# Editing a minibinder against lymphocyte antigen 86

The surface this binder covers on lymphocyte antigen 86 is a set of strands and an adjoining loop, where aromatic and aliphatic side chains lie among charged ones. The 63-residue minibinder meets it mainly through its first and third helices. All structures and outcomes here are computed predictions, not laboratory measurements.

Target sequence: MPVAKGRKRTKGLFGKEKDRFCTMKDFSIFLFAFCCLYLGEMKEWPRHTVCRMKNVEVYYKSCDPLQDIGVSFNPCPLGDRDHVNLTIGVILRHHINSLFCNVNIFNNGHKLLNYEETFCDHLQRYSFCRKKKGEFVLFHHPVRIPISFIPQGNFRILTQLLNEDNLTIACADFNINIA

Starting binder: EEDFKILVYRFVRFLFNQDEKDDDKDDKRKLLKELRELLKKVKDKNQREVIIIMIKILKSMIQ

Each mutant is built on the current lead, initially the starting binder, and compared with it. Edits always name binder residues.

## 1. p.Val12Leu/p.Val50Thr

Val12 in helix 1 rests on target Tyr115, and Val50 in helix 3 on target Leu112. The predicted verdict on this mutant is strongly detrimental.

No reliable pose emerges. Extra bulk at position 12 or a polar hydroxyl at position 50 could be responsible, but the pairing leaves this open.

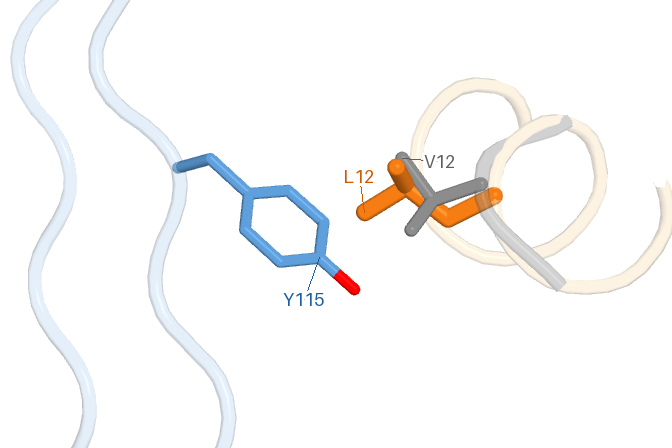
The p.Val12Leu edit is overlaid on the earlier pose, with the old side chain gray, the new one orange and target Tyr115 blue. Throughout, dashed lines are the polar contacts of just the one model drawn; some don't hold up in repeat predictions, and the text doesn't count them.

## 2. p.Asn46Asp/p.Val50Phe

In helix 3, Asn46 hydrogen-bonds to the backbone of target Lys111, and both edited residues touch target Leu112. With these edits, modelled association deteriorates sharply.

The binder cannot be placed with confidence. Aspartate lacks asparagine's hydrogen-bond donor and phenylalanine may crowd the strand, so either could contribute.

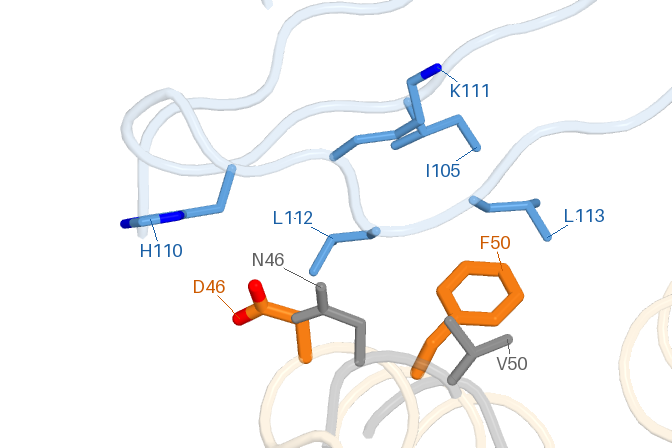
The p.Asn46Asp/p.Val50Phe edits are shown with target His110, Lys111, Leu112 and Leu113.

## 3. p.Arg13Leu

Arg13 in helix 1 sits near another positive charge, target Arg125. Leucine renders the binder far less potent in predicted binding.

The complex has no dependable pose. Removing a repulsion might have helped, so the starting contacts do not explain this result.

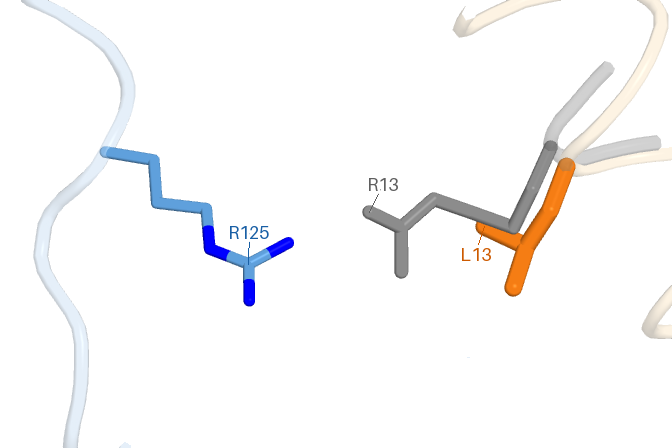
The p.Arg13Leu edit appears beside target Arg125.

## 4. p.Lys28Ile

Lys28 in helix 2 lies near the similarly charged target Arg144. The isoleucine mutant leaves predicted affinity about level and is not kept.

Ile28 makes no lasting target contact, suggesting that the repulsion costs little.

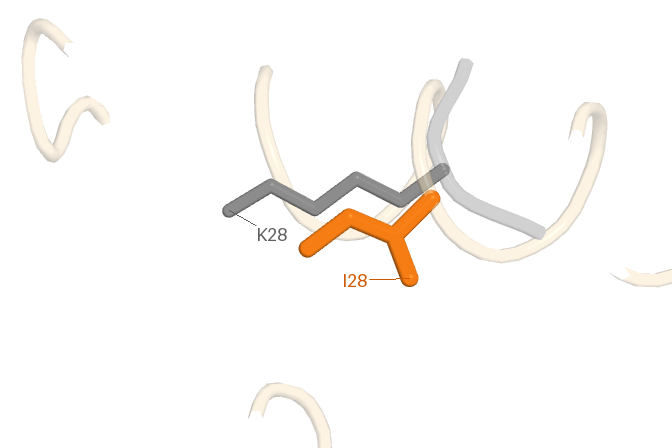
The p.Lys28Ile edit is shown with no target residue close enough to draw.

## 5. p.Phe16Leu/p.Ser60Lys

Phe16 in helix 1 lies against target His141 and Val143, while Ser60 in helix 3 meets target Phe149. What follows from changing both is an impairment of predicted binding.

Lys60 still meets target Phe149, while Leu16 trades the ring's packing for a backbone hydrogen bond to target His141. Lost packing is a plausible cause, though neither edit is isolated.

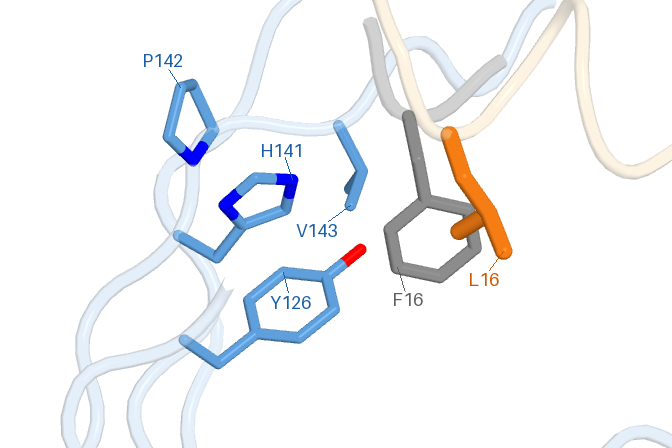
The p.Phe16Leu edit is shown with target His141, Pro142 and Val143.

## 6. p.Glu20Asp

Glu20, in the loop after helix 1, has no persistent target contact. The computed verdict on shortening it is inconsequential, and the current lead stays.

Asp20 also finds no steady partner and keeps the negative charge, which probably explains why little changes.

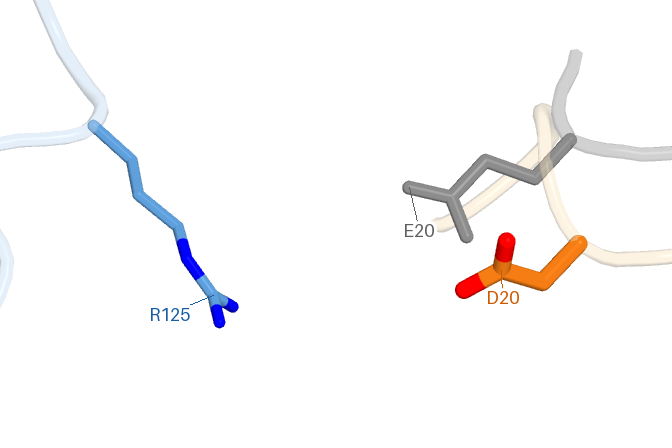
The p.Glu20Asp edit appears with target Arg125.

## 7. p.Asp19Tyr

Asp19, in the same loop, likewise lacks a stable target partner. With tyrosine here, predicted association deteriorates severely.

No trustworthy pose remains, and the contacts offer no explanation. The aspartate might support the shape of the binder's own loop.

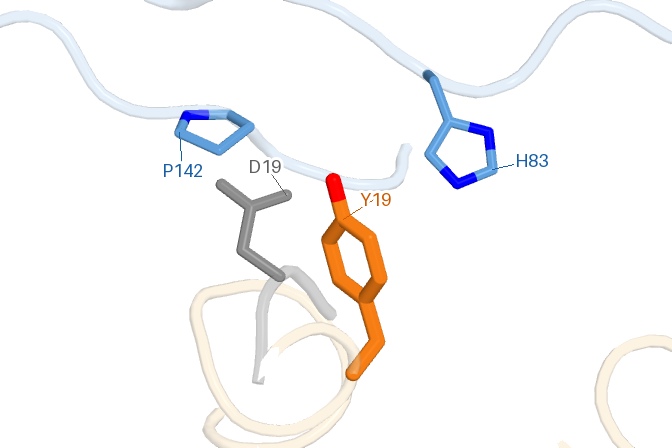
The p.Asp19Tyr edit is overlaid on the earlier pose near target His83 and Pro142.

## 8. p.Phe16Ser

This edit removes the Phe16 ring that covers target His141 and Val143. It renders the binder less potent in predicted binding.

Ser16 only grazes target His141 and Pro142. Together with the leucine mutant, this suggests that the patch favors a broad aromatic side chain.

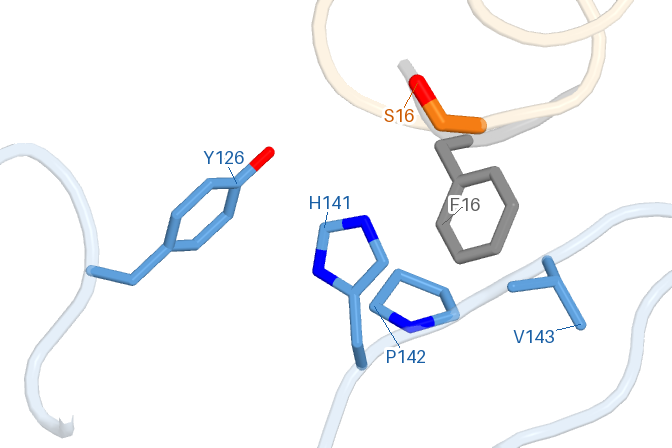
The p.Phe16Ser edit is shown with target His141, Pro142 and Val143.

## 9. p.Val50Gly

This edit strips Val50 of the side chain that contacts target Leu112. The mutant shows a predicted affinity gain and becomes the current lead.

Gly50 scarcely reaches target Leu112 and Leu113, but binder Asn46, Ile53 and Met54 gain packing against target His110, Phe155 and Leu113, respectively. Binder Val8 loses target Leu113, and binder Asn46 loses target Leu112.

Glycine usually destabilizes a helix, yet here it may let helix 3 settle more snugly. Threonine and phenylalanine would not have freed that space.

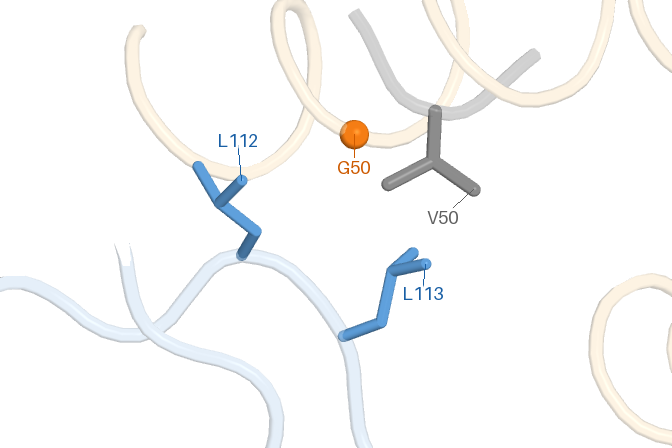
The p.Val50Gly edit appears beside target Leu112 and Leu113.

## 10. p.Leu15Trp/p.Ser60Gly

Leu15 in helix 1 shares a backbone-to-backbone hydrogen bond with target Arg144, and Ser60 touches target Phe149. The predicted verdict on this pair is strongly detrimental.

Trp15 keeps the bond and adds packing against target Ile145 and Pro146, while Gly60 nearly loses target Phe149. The large ring may strain the fit, or glycine may loosen helix 3. Added contacts do not guarantee a better design.

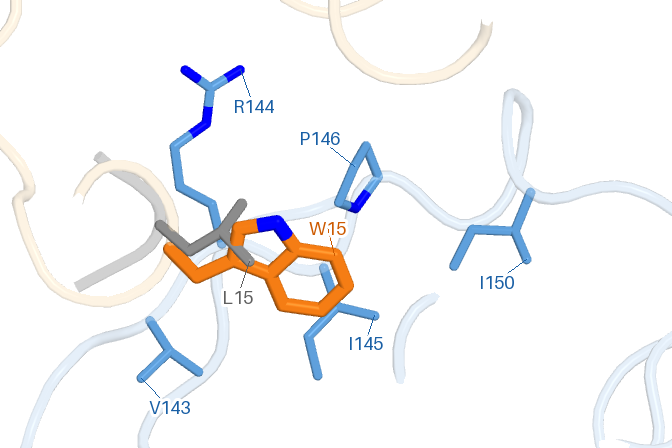
The p.Leu15Trp edit is shown with target Arg144, Ile145 and Pro146.

## 11. p.Ile57Leu

Ile57 in helix 3 nestles against target Pro146 and Ile150. Changing it to leucine has no net effect on predicted binding, so isoleucine stays.

Leu57 retains both partners and adds target Phe149. This nonpolar loop apparently accepts either branching pattern.

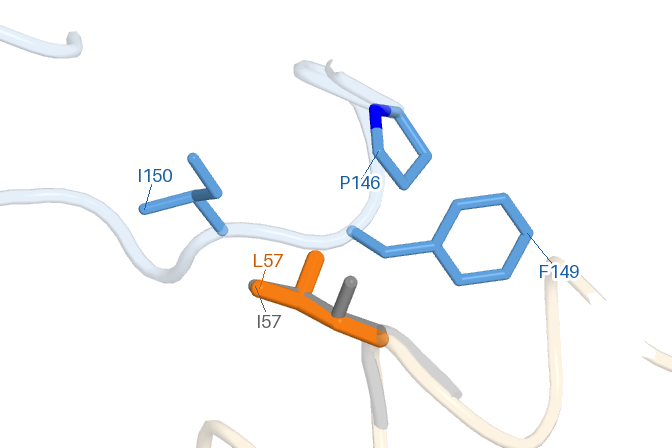
The p.Ile57Leu edit appears with target Pro146, Phe149 and Ile150.

## 12. p.Tyr9Gln/p.Asn46Gly

Tyr9 in helix 1 lies against target Tyr115 and Glu117, and Asn46 now touches target His110. With these edits, modelled association improves, and both enter the current lead.

Gln9 stays on target Tyr115 and hydrogen-bonds to the backbone of target Glu116, while Gly46 merely brushes target residues 110 to 112. Binder Lys5 gains packing against target Glu116, and binder Phe16 against target Leu86. Binder Ile53 and Ile57 lose target Phe155 and Ile150, respectively.

The new hydrogen bond, reduced bulk on helix 3, or both could account for the gain.

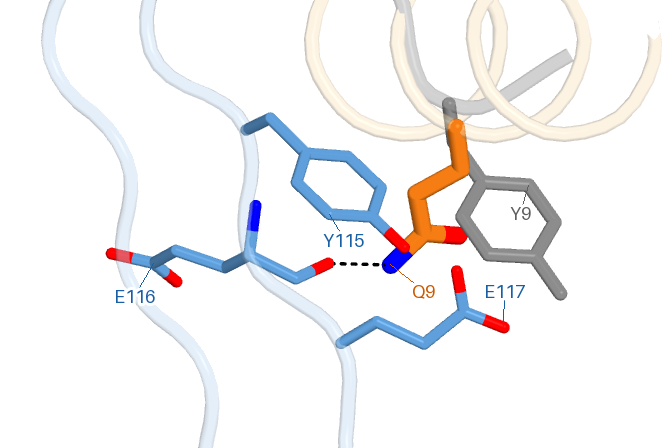
The p.Tyr9Gln edit is shown with target Tyr115, Glu116 and Glu117.

## 13. p.Val8His/p.Glu20Ile

Val8 in helix 1 contacts target Tyr115, and in the current lead Glu20 forms a salt bridge with target Arg144. The edits render the binder much less potent in predicted binding.

No convincing pose is found. Histidine may fit poorly against the tyrosine, and isoleucine cannot form the salt bridge, but their effects cannot be separated.

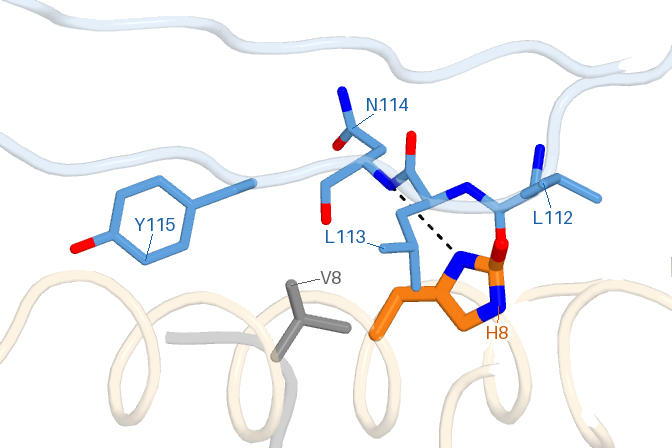
The p.Val8His edit appears with target Leu113, Asn114 and Tyr115.

## 14. p.Lys56Arg

Lys56 in helix 3 makes only glancing contact with target Phe149. The arginine mutant roughly matches the current lead in predicted affinity and is not adopted.

Arg56 hydrogen-bonds to the backbone of target Phe149, and binder Ile57 regains target Ile150. The cost of ordering a long side chain may offset these additions.

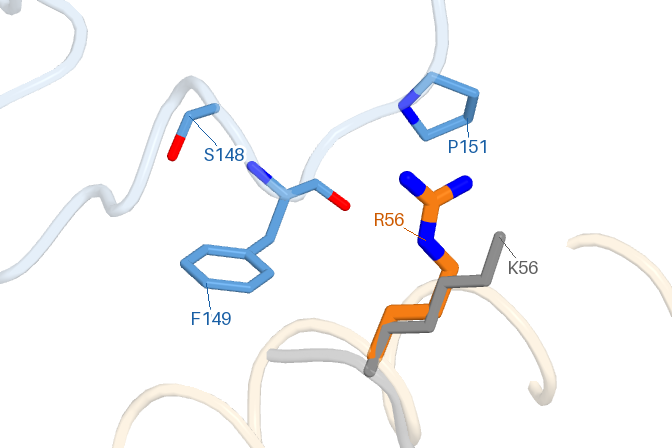
The p.Lys56Arg edit is shown with target Ser148, Phe149 and Pro151.

## 15. p.Glu2Pro

Glu2, at the start of helix 1, has no regular target partner. Proline brings no net change in computed binding and is not kept.

Pro2 also stays off the interface, and a helix's first turn often tolerates proline.

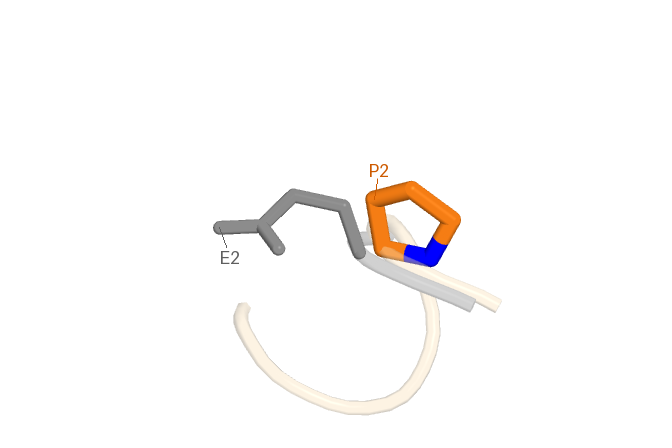
The p.Glu2Pro edit is shown with no target residue within drawing range.

## 16. p.Gln18Pro

Gln18, in the binder's loop, leans on target Pro142. The predicted verdict on proline is inconsequential, so glutamine stays.

Pro18 touches target His83, Pro142 and Val143, and binder Phe16 gains a backbone hydrogen bond to target His141. The loop seems to accommodate the ring without profiting from it.

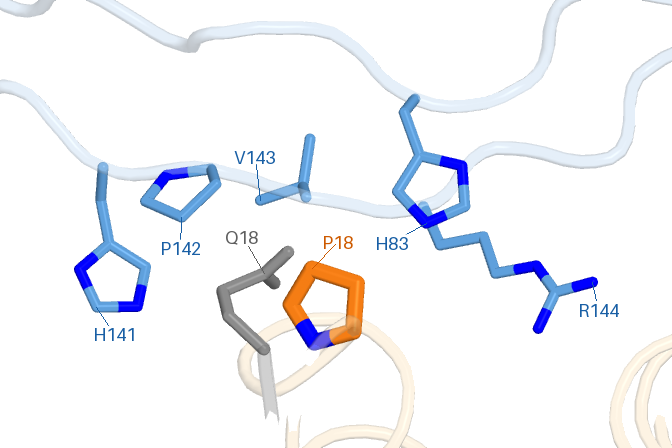
The p.Gln18Pro edit appears with target His83, Pro142 and Val143.

## 17. p.Leu15Ala

This edit trims Leu15, whose backbone bonds to that of target Arg144. With alanine, modelled association deteriorates greatly.

Ala15 loses the bond and only skims target Arg144 and Pro146. Binder Phe16 loses target Leu86 and His141, and binder Lys5 its packing against target Glu116. Leucine may position helix 1, with alanine too small and tryptophan possibly too large.

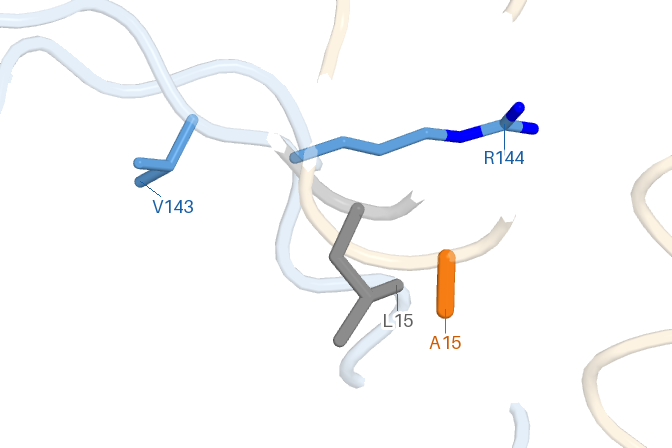
The p.Leu15Ala edit is shown with target Val143 and Arg144.

## What this target wants from a binder

The best design is mutant 12, carrying p.Tyr9Gln/p.Asn46Gly/p.Val50Gly. It is predicted to bind far better than the starting binder, with a confidently modelled interface.

Final sequence: EEDFKILVQRFVRFLFNQDEKDDDKDDKRKLLKELRELLKKVKDKGQREGIIIMIKILKSMIQ

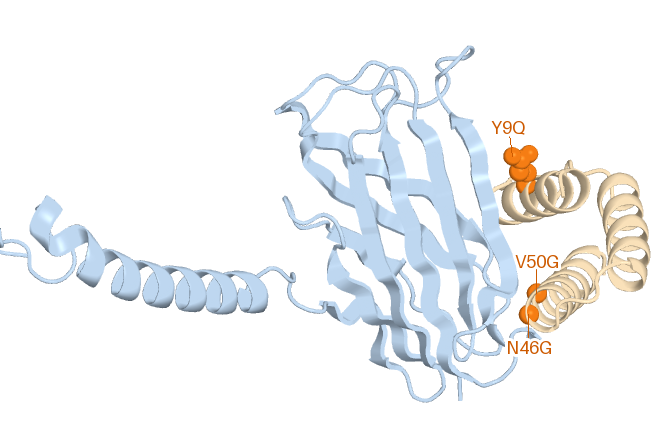
The final complex shows the target in pale blue and the binder in pale orange, with side chains that differ from the start as orange spheres.

On helix 1, the predictions favor Phe4 against target Leu113, compact Val8 and Val12 against target Tyr115, a medium-sized Leu15 beside target Arg144, and aromatic Phe16 over target Leu86, His141 and Val143. Binder Gln9 supplies a hydrogen bond, though its benefit is seen only together with Gly46. Binder Lys5, Arg13 and Glu20 complement the charges of target Glu116, Glu117 and Arg144, respectively.

On helix 3, they favor minimal bulk at position 50, and perhaps 46, with nonpolar Ile53, Met54 and Ile57 meeting target Pro151, Leu113 and Pro146.

They disfavor shrinking binder Leu15 or Phe16, and replacing binder Arg13 with leucine or Asp19 with tyrosine. Extra contacts from binder positions 18, 56 and 57 bring no clear predicted gain.